Mutating a minibinder against a Mycolicibacterium hodleri monooxygenase

The starting design is a 71-residue minibinder that lays its β-strands and loops against a helix and the neighbouring loops of the antibiotic biosynthesis monooxygenase from Mycolicibacterium hodleri. Every structure and binding effect here is computed, not measured.

Target sequence: MSTMPGTAPITVINVFAVAAEHAENFQRMWTQCLEILRTATGFVDSHLHSSLDPTVRFRFVNVAHWDTEAHWHFAVNLPELVALIATVPYEQNPASYGVAAGWPPPNS

Starting binder: SPRYYFYFFFFEQYGVPPGRYFILDVSYERDPKTGDFDADIVMENVDTDAVYRVRMRKRNGKLDVRVERLR

A model of the two together, with the target as the first chain:
Amino acid sequence: MSTMPGTAPITVINVFAVAAEHAENFQRMWTQCLEILRTATGFVDSHLHSSLDPTVRFRFVNVAHWDTEAHWHFAVNLPELVALIATVPYEQNPASYGVAAGWPPPNS
Amino acid sequence: SPRYYFYFFFFEQYGVPPGRYFILDVSYERDPKTGDFDADIVMENVDTDAVYRVRMRKRNGKLDVRVERLR
Repeated sequence: MSTMPGTAPITVINVFAVAAEHAENFQRMWTQCLEILRTATGFVDSHLHSSLDPTVRFRFVNVAHWDTEAHWHFAVNLPELVALIATVPYEQNPASYGVAAGWPPPNS
Repeated sequence: SPRYYFYFFFFEQYGVPPGRYFILDVSYERDPKTGDFDADIVMENVDTDAVYRVRMRKRNGKLDVRVERLR
């Protein structure tokens, strides 16, 4: 990823609380969502992380990168995606983030 | 059971106000060879309690959307 000013993609992080009986269907649904999202304008990448500890509240965490927040908002409103994300029950908390601290330091 | 909501604005052109919605019911089927799909969603506006049924059908690259207010 380039570190040039004004070209860094935004980070979207979403956490999902998904009951055990819905976890397999959730991952299957998310895979279908990725088939749509990977062709959307402004999409960079997306990785769904599955908890290694089965007792945690957030069974899944997704980390995605988009060129802009507007691209991300538009994509989650695509008609087919709207239908897909509704097919499995879960709680979520999506938001966009920038890097506040890190190693190597940001801009290195 | 957990409740969740989504922010929608795409459906404004069909009479569904932009805003936050609970999904009350959904069905979705897709033809993997063509990408054609059918969807039927019942959703409730978090702020107004209005309930809409949104039916979507995609065929030959064309999306048809029909909306009915249920409540």

The binder's aromatic stretch from Tyr4 to Phe11 reaches target Asn77, Pro79, Val82, Ile85 and Tyr90. Its later strands cover target Pro79, Ala83, Ala86 and Thr87, while binder Tyr28, Arg30 and Phe37 surround target Glu80. Each variant is made from the best design so far, called the reference, and compared with it. Mutations always refer to the binder.

1. M56I changes a fourth-strand methionine resting on target Pro79. The variant is predicted to be about as good a binder as the reference, which stays. Ile56 still meets Pro79, suggesting that another medium-sized aliphatic side chain can do this job.

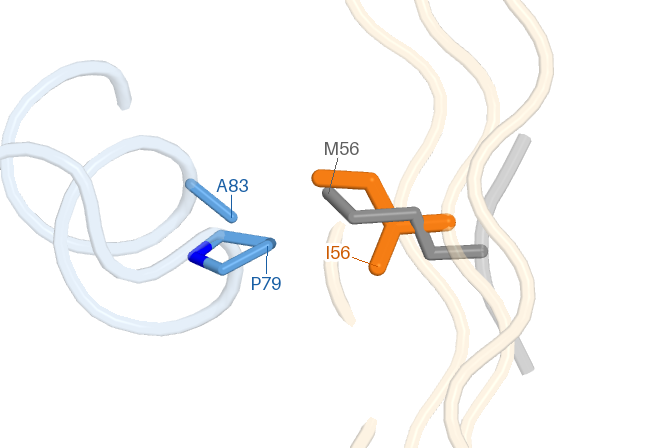
M56I beside target Pro79 and Ala83, with the old side chain gray, the new one orange and target residues blue. In every panel, a dashed line is a polar contact in that particular model; the text counts only contacts that most of the models share.

2. F9V+F11Q+F37Y replaces loop residues Phe9 and Phe11, which touch target Asn77 and Val82 respectively, and third-strand Phe37, which lies against target Glu80. The set is predicted to strengthen binding and becomes the reference. Val9 keeps the backbone hydrogen bond to Asn77, Gln11 makes no lasting contact, and Tyr37 adds a hydrogen bond to the Glu80 backbone. This variant alone cannot apportion the credit.

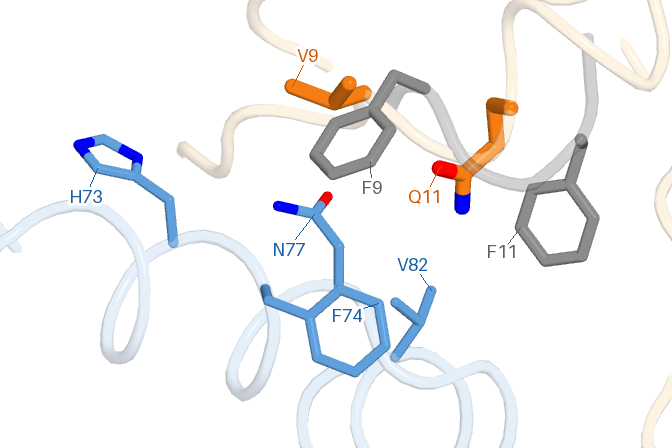
F9V and F11Q with target His73, Phe74, Asn77 and Val82.

3. L63V shortens a fifth-strand leucine touching target Pro79. The predicted effect is much weaker binding. Val63 still reaches Pro79, but binder Tyr28 stops lying against target Glu80 and binder Ile41 leaves target Ala83. Leucine's length may help seat the sheet on the helix.

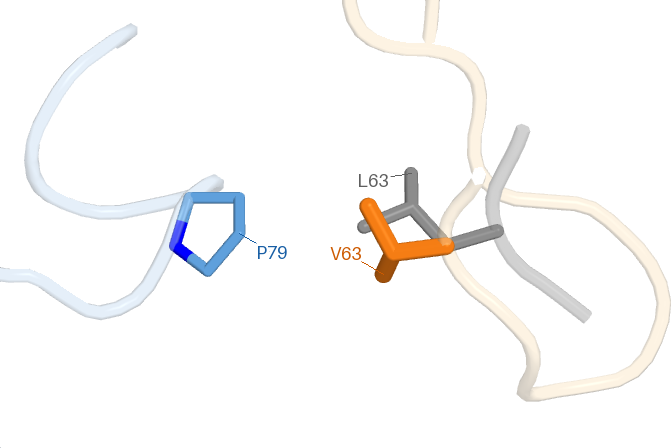
L63V next to target Pro79.

4. F10G removes a loop ring that contacts target Asn77, Pro79 and Val82. The prediction is a loss in affinity. Gly10 has no stable contact, so the cost probably comes from lost nonpolar burial and perhaps a floppier loop.

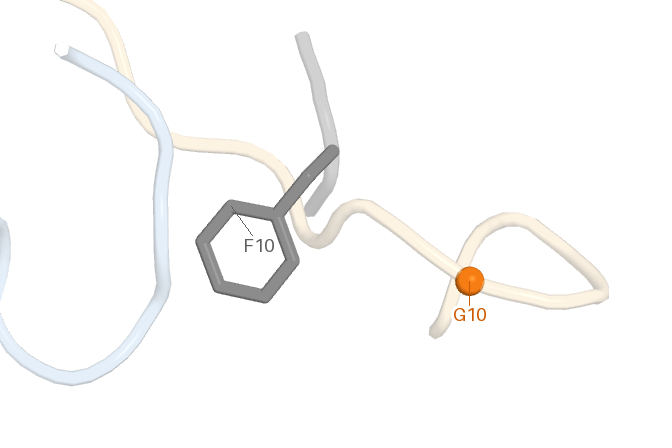
F10G, with the old binder overlaid on the new pose and no target residue near enough to draw.

5. Y5F+Y28L+R30N alters loop Tyr5, hydrogen-bonded through its backbone to target Gln92, and two second-strand residues. Tyr28 hydrogen-bonds to target Glu80 and touches Ala83, Leu84 and Thr87, while Arg30 forms a salt bridge with Glu80. This variant is expected to be a far weaker binder. The model cannot place it reliably. Stripping polar partners from Glu80 is a plausible cause, though no mutation is isolated.

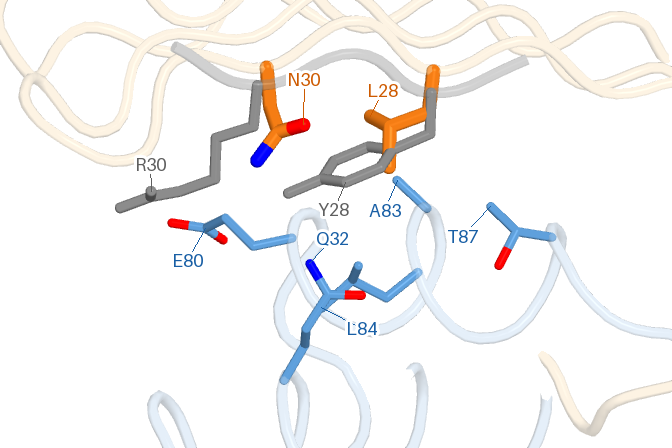
Y28L and R30N with target Gln32, Glu80, Ala83, Leu84 and Thr87.

6. Y4F+R30W+I41Y changes loop Tyr4, against target Ala86, Val88 and Pro89, along with the salt-bridging Arg30 and third-strand Ile41, over target Ala83. The combination is predicted to weaken binding severely. Again no dependable binding mode emerges. Losing the positive charge or crowding Ala83 with a ring could each be responsible.

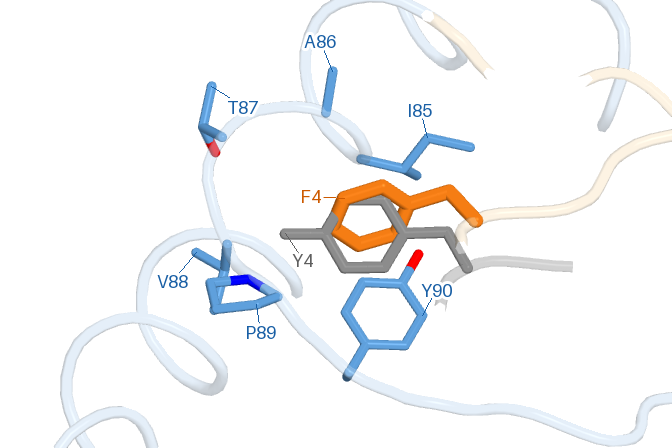
Y4F beside the target stretch from Ile85 to Tyr90.

7. L63H puts an imidazole in place of the leucine on target Pro79. Binding is expected to get much weaker. His63 still touches Pro79, so the contacts alone do not explain the drop. Since valine also fares poorly, leucine's shape and nonpolar character may both matter.

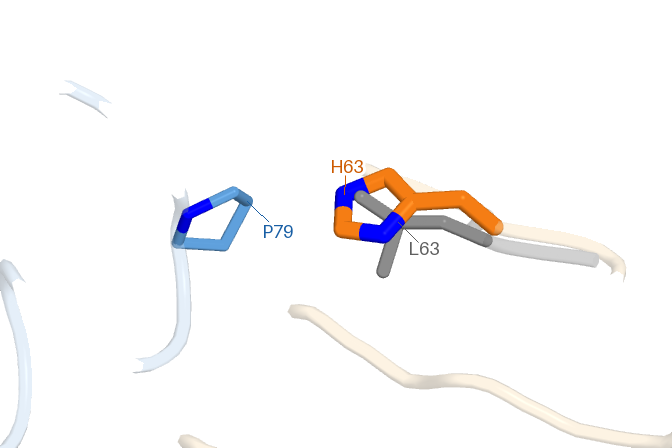
L63H near target Pro79, with the old binder overlaid on the new pose.

8. Y37K replaces the tyrosine that lies against target Glu80 and hydrogen-bonds to its backbone. The computed result is a large loss in affinity. Lys37 forms a salt bridge with Glu80 and touches target Pro79, but the binder shifts, and its Tyr28 loses both the Glu80 hydrogen bond and contact with target Leu84. A new charge pair apparently cannot replace the ring's support.

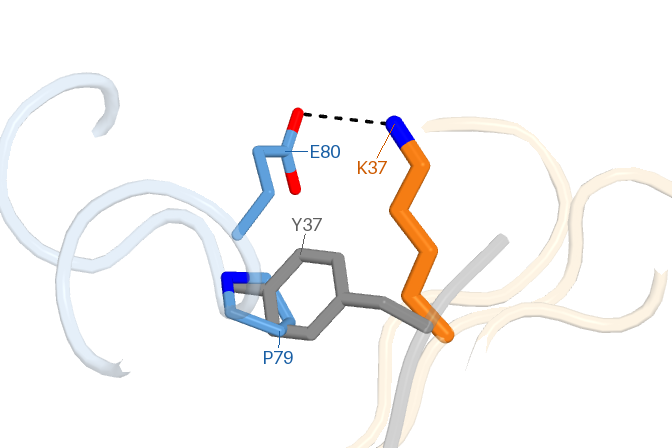
Y37K with target Pro79 and Glu80, the old binder overlaid on the new pose.

9. V9A trims the loop valine that touches target Asn77 and bonds to it through the backbone. The variant is predicted to bind about as well as the reference and is not kept. Ala9 only grazes Asn77, which suggests this contact contributes little.

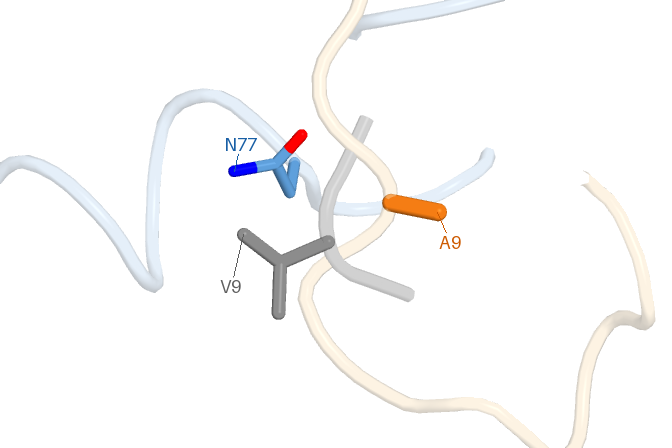
V9A next to target Asn77.

10. I41V takes one carbon from the isoleucine over target Ala83. The mutation is predicted to weaken binding sharply. Val41 still meets Ala83, while binder Phe8 loses target Val82. Because alanine is so small, the binder may need isoleucine's full reach to fill the space above it.

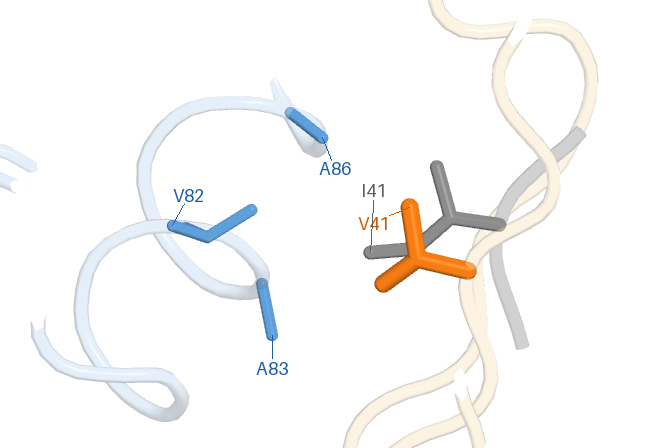
I41V with target Val82, Ala83 and Ala86.

11. R3Q+F6N+Y37F changes loop Arg3, which has no persistent contact, first-strand Phe6, on target Ile85, and Tyr37, at target Glu80. The expected effect on binding is about nil, so the reference stands. Gln3 brushes target Ala86 and Pro89, Asn6 brushes target Asn93 and Pro94, and Phe37 stays against Glu80 without the hydrogen bond. The ring at 37 may matter more than its hydroxyl, although the mutations could offset one another.

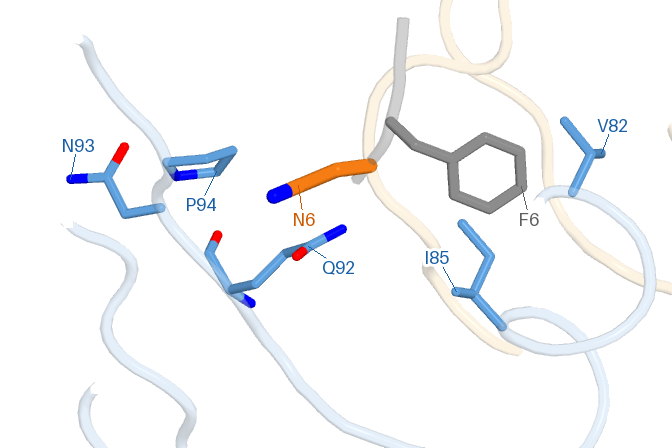
F6N with target Val82, Ile85, Gln92, Asn93 and Pro94.

12. Q11F restores the original phenylalanine where the loop glutamine has no regular target partner. The prediction is a loss in affinity. Phe11 regains target Val82, but binder Tyr37 loses its hydrogen bond to the target Glu80 backbone, so the ring may disturb the fit elsewhere. This reversal suggests that F11Q contributes to the gain in variant 2.

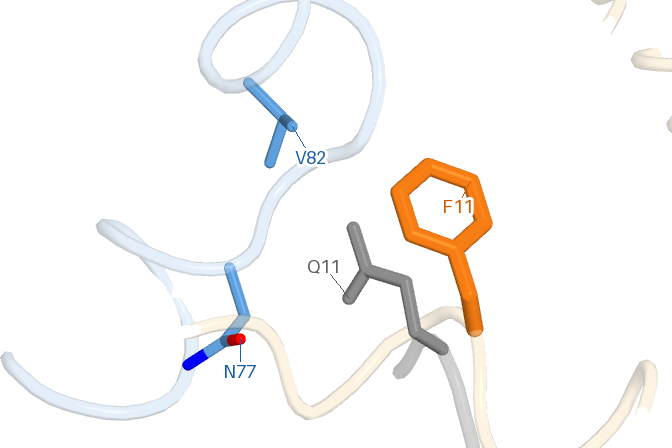
Q11F with target Asn77 and Val82.

13. M56Y swaps the methionine on target Pro79 for an aromatic residue. This variant is modelled as a far weaker binder than the reference. Its position on the target is left uncertain. With isoleucine tolerated here, tyrosine is presumably too bulky or too polar.

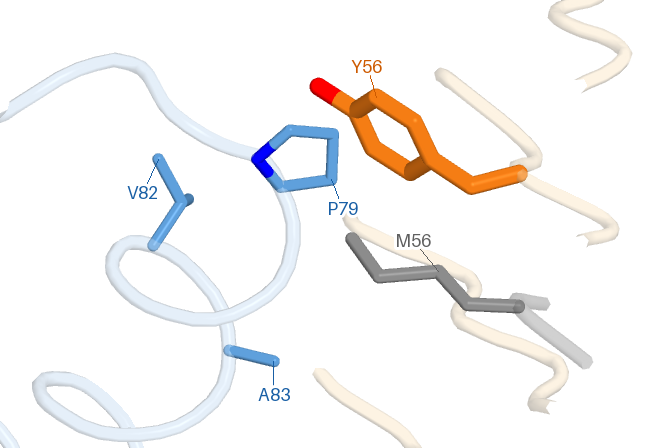
M56Y with target Pro79, Val82 and Ala83.

14. I23V shortens a second-strand isoleucine touching target Ala86. It is predicted to strengthen binding and becomes the reference. Val23 keeps Ala86, and binder Ile41 and Met56 now also reach target Val82. The smaller side chain may let the sheet settle closer to the helix.

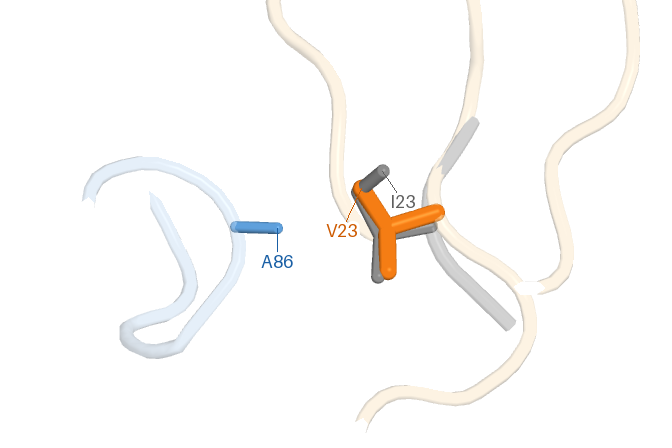
I23V next to target Ala86.

15. Q13F replaces a loop glutamine with no sustained target contact. The predicted effect is stronger binding, and the mutation is carried forward. Phe13 covers target Asn77, Pro79 and Val82, binder Phe10 reaches target His73, and binder Gln11 takes over the backbone hydrogen bond to Asn77 from Val9. Burying a ring on this largely nonpolar patch probably explains the gain.

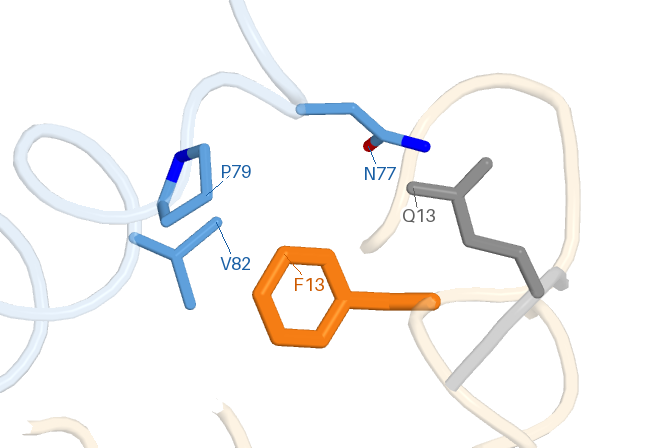
Q13F with target Asn77, Pro79 and Val82, the old binder overlaid on the new pose.

16. R3P+Y4F+Q11F alters three loop residues: Arg3 skims target Tyr90 and Glu91, Tyr4 rests on target Pro89 and Tyr90, and Gln11 bonds through its backbone to target Asn77. The computed result is a large loss in affinity. The binder shifts, and Pro3 and Phe4 hold no contacts. Phe11 meets target Pro79 and Val82, while binder Phe13 loses Pro79. The two rings may compete for one patch, but the blame cannot be separated.

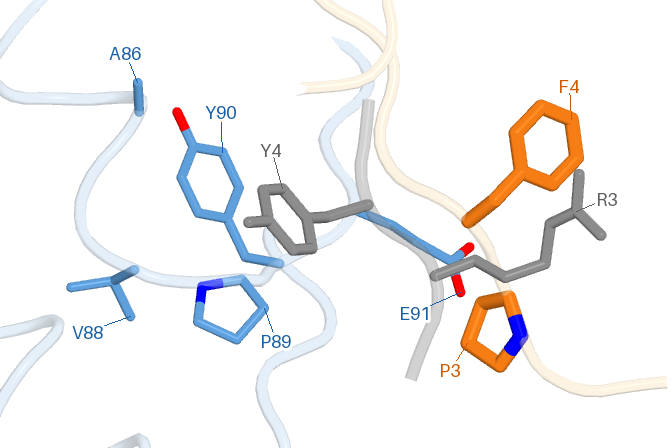
R3P and Y4F with target Ala86, Val88, Pro89, Tyr90 and Glu91.

The best design is variant 15, carrying F9V+F11Q+Q13F+I23V+F37Y. It is predicted to bind far better than the start, with a confidently modelled interface.

Final binder: SPRYYFYFVFQEFYGVPPGRYFVLDVSYERDPKTGDYDADIVMENVDTDAVYRVRMRKRNGKLDVRVERLR

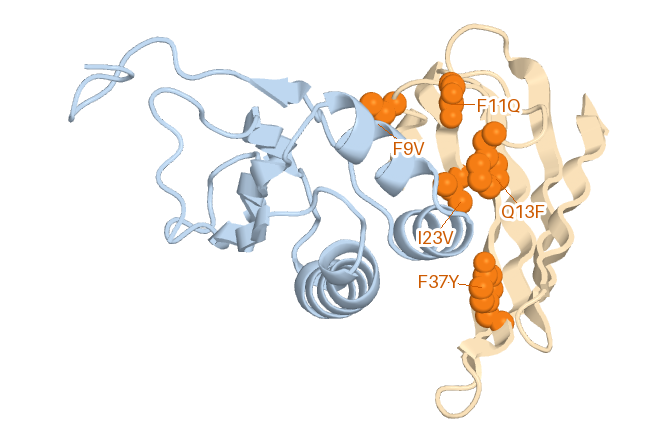
The final complex, with the target pale blue, the binder pale orange and side chains that differ from the start as orange spheres.

The predictions favor closely fitted aliphatic side chains over target Pro79, Val82, Ala83 and Ala86: leucine at binder position 63, isoleucine at 41, methionine or isoleucine at 56, and valine at 23. In the binder loop facing target His73 to Val82, they favor phenylalanine at 10 and 13 and glutamine at 11, while position 9 accepts valine or alanine. Around target Glu80, they favor a ring at binder position 37 and keeping binder Tyr28 and Arg30, though those two are only changed alongside other residues. The substitutions to avoid are valine at 41 or 63, histidine at 63, tyrosine at 56, lysine at 37, glycine at 10 and phenylalanine at 11.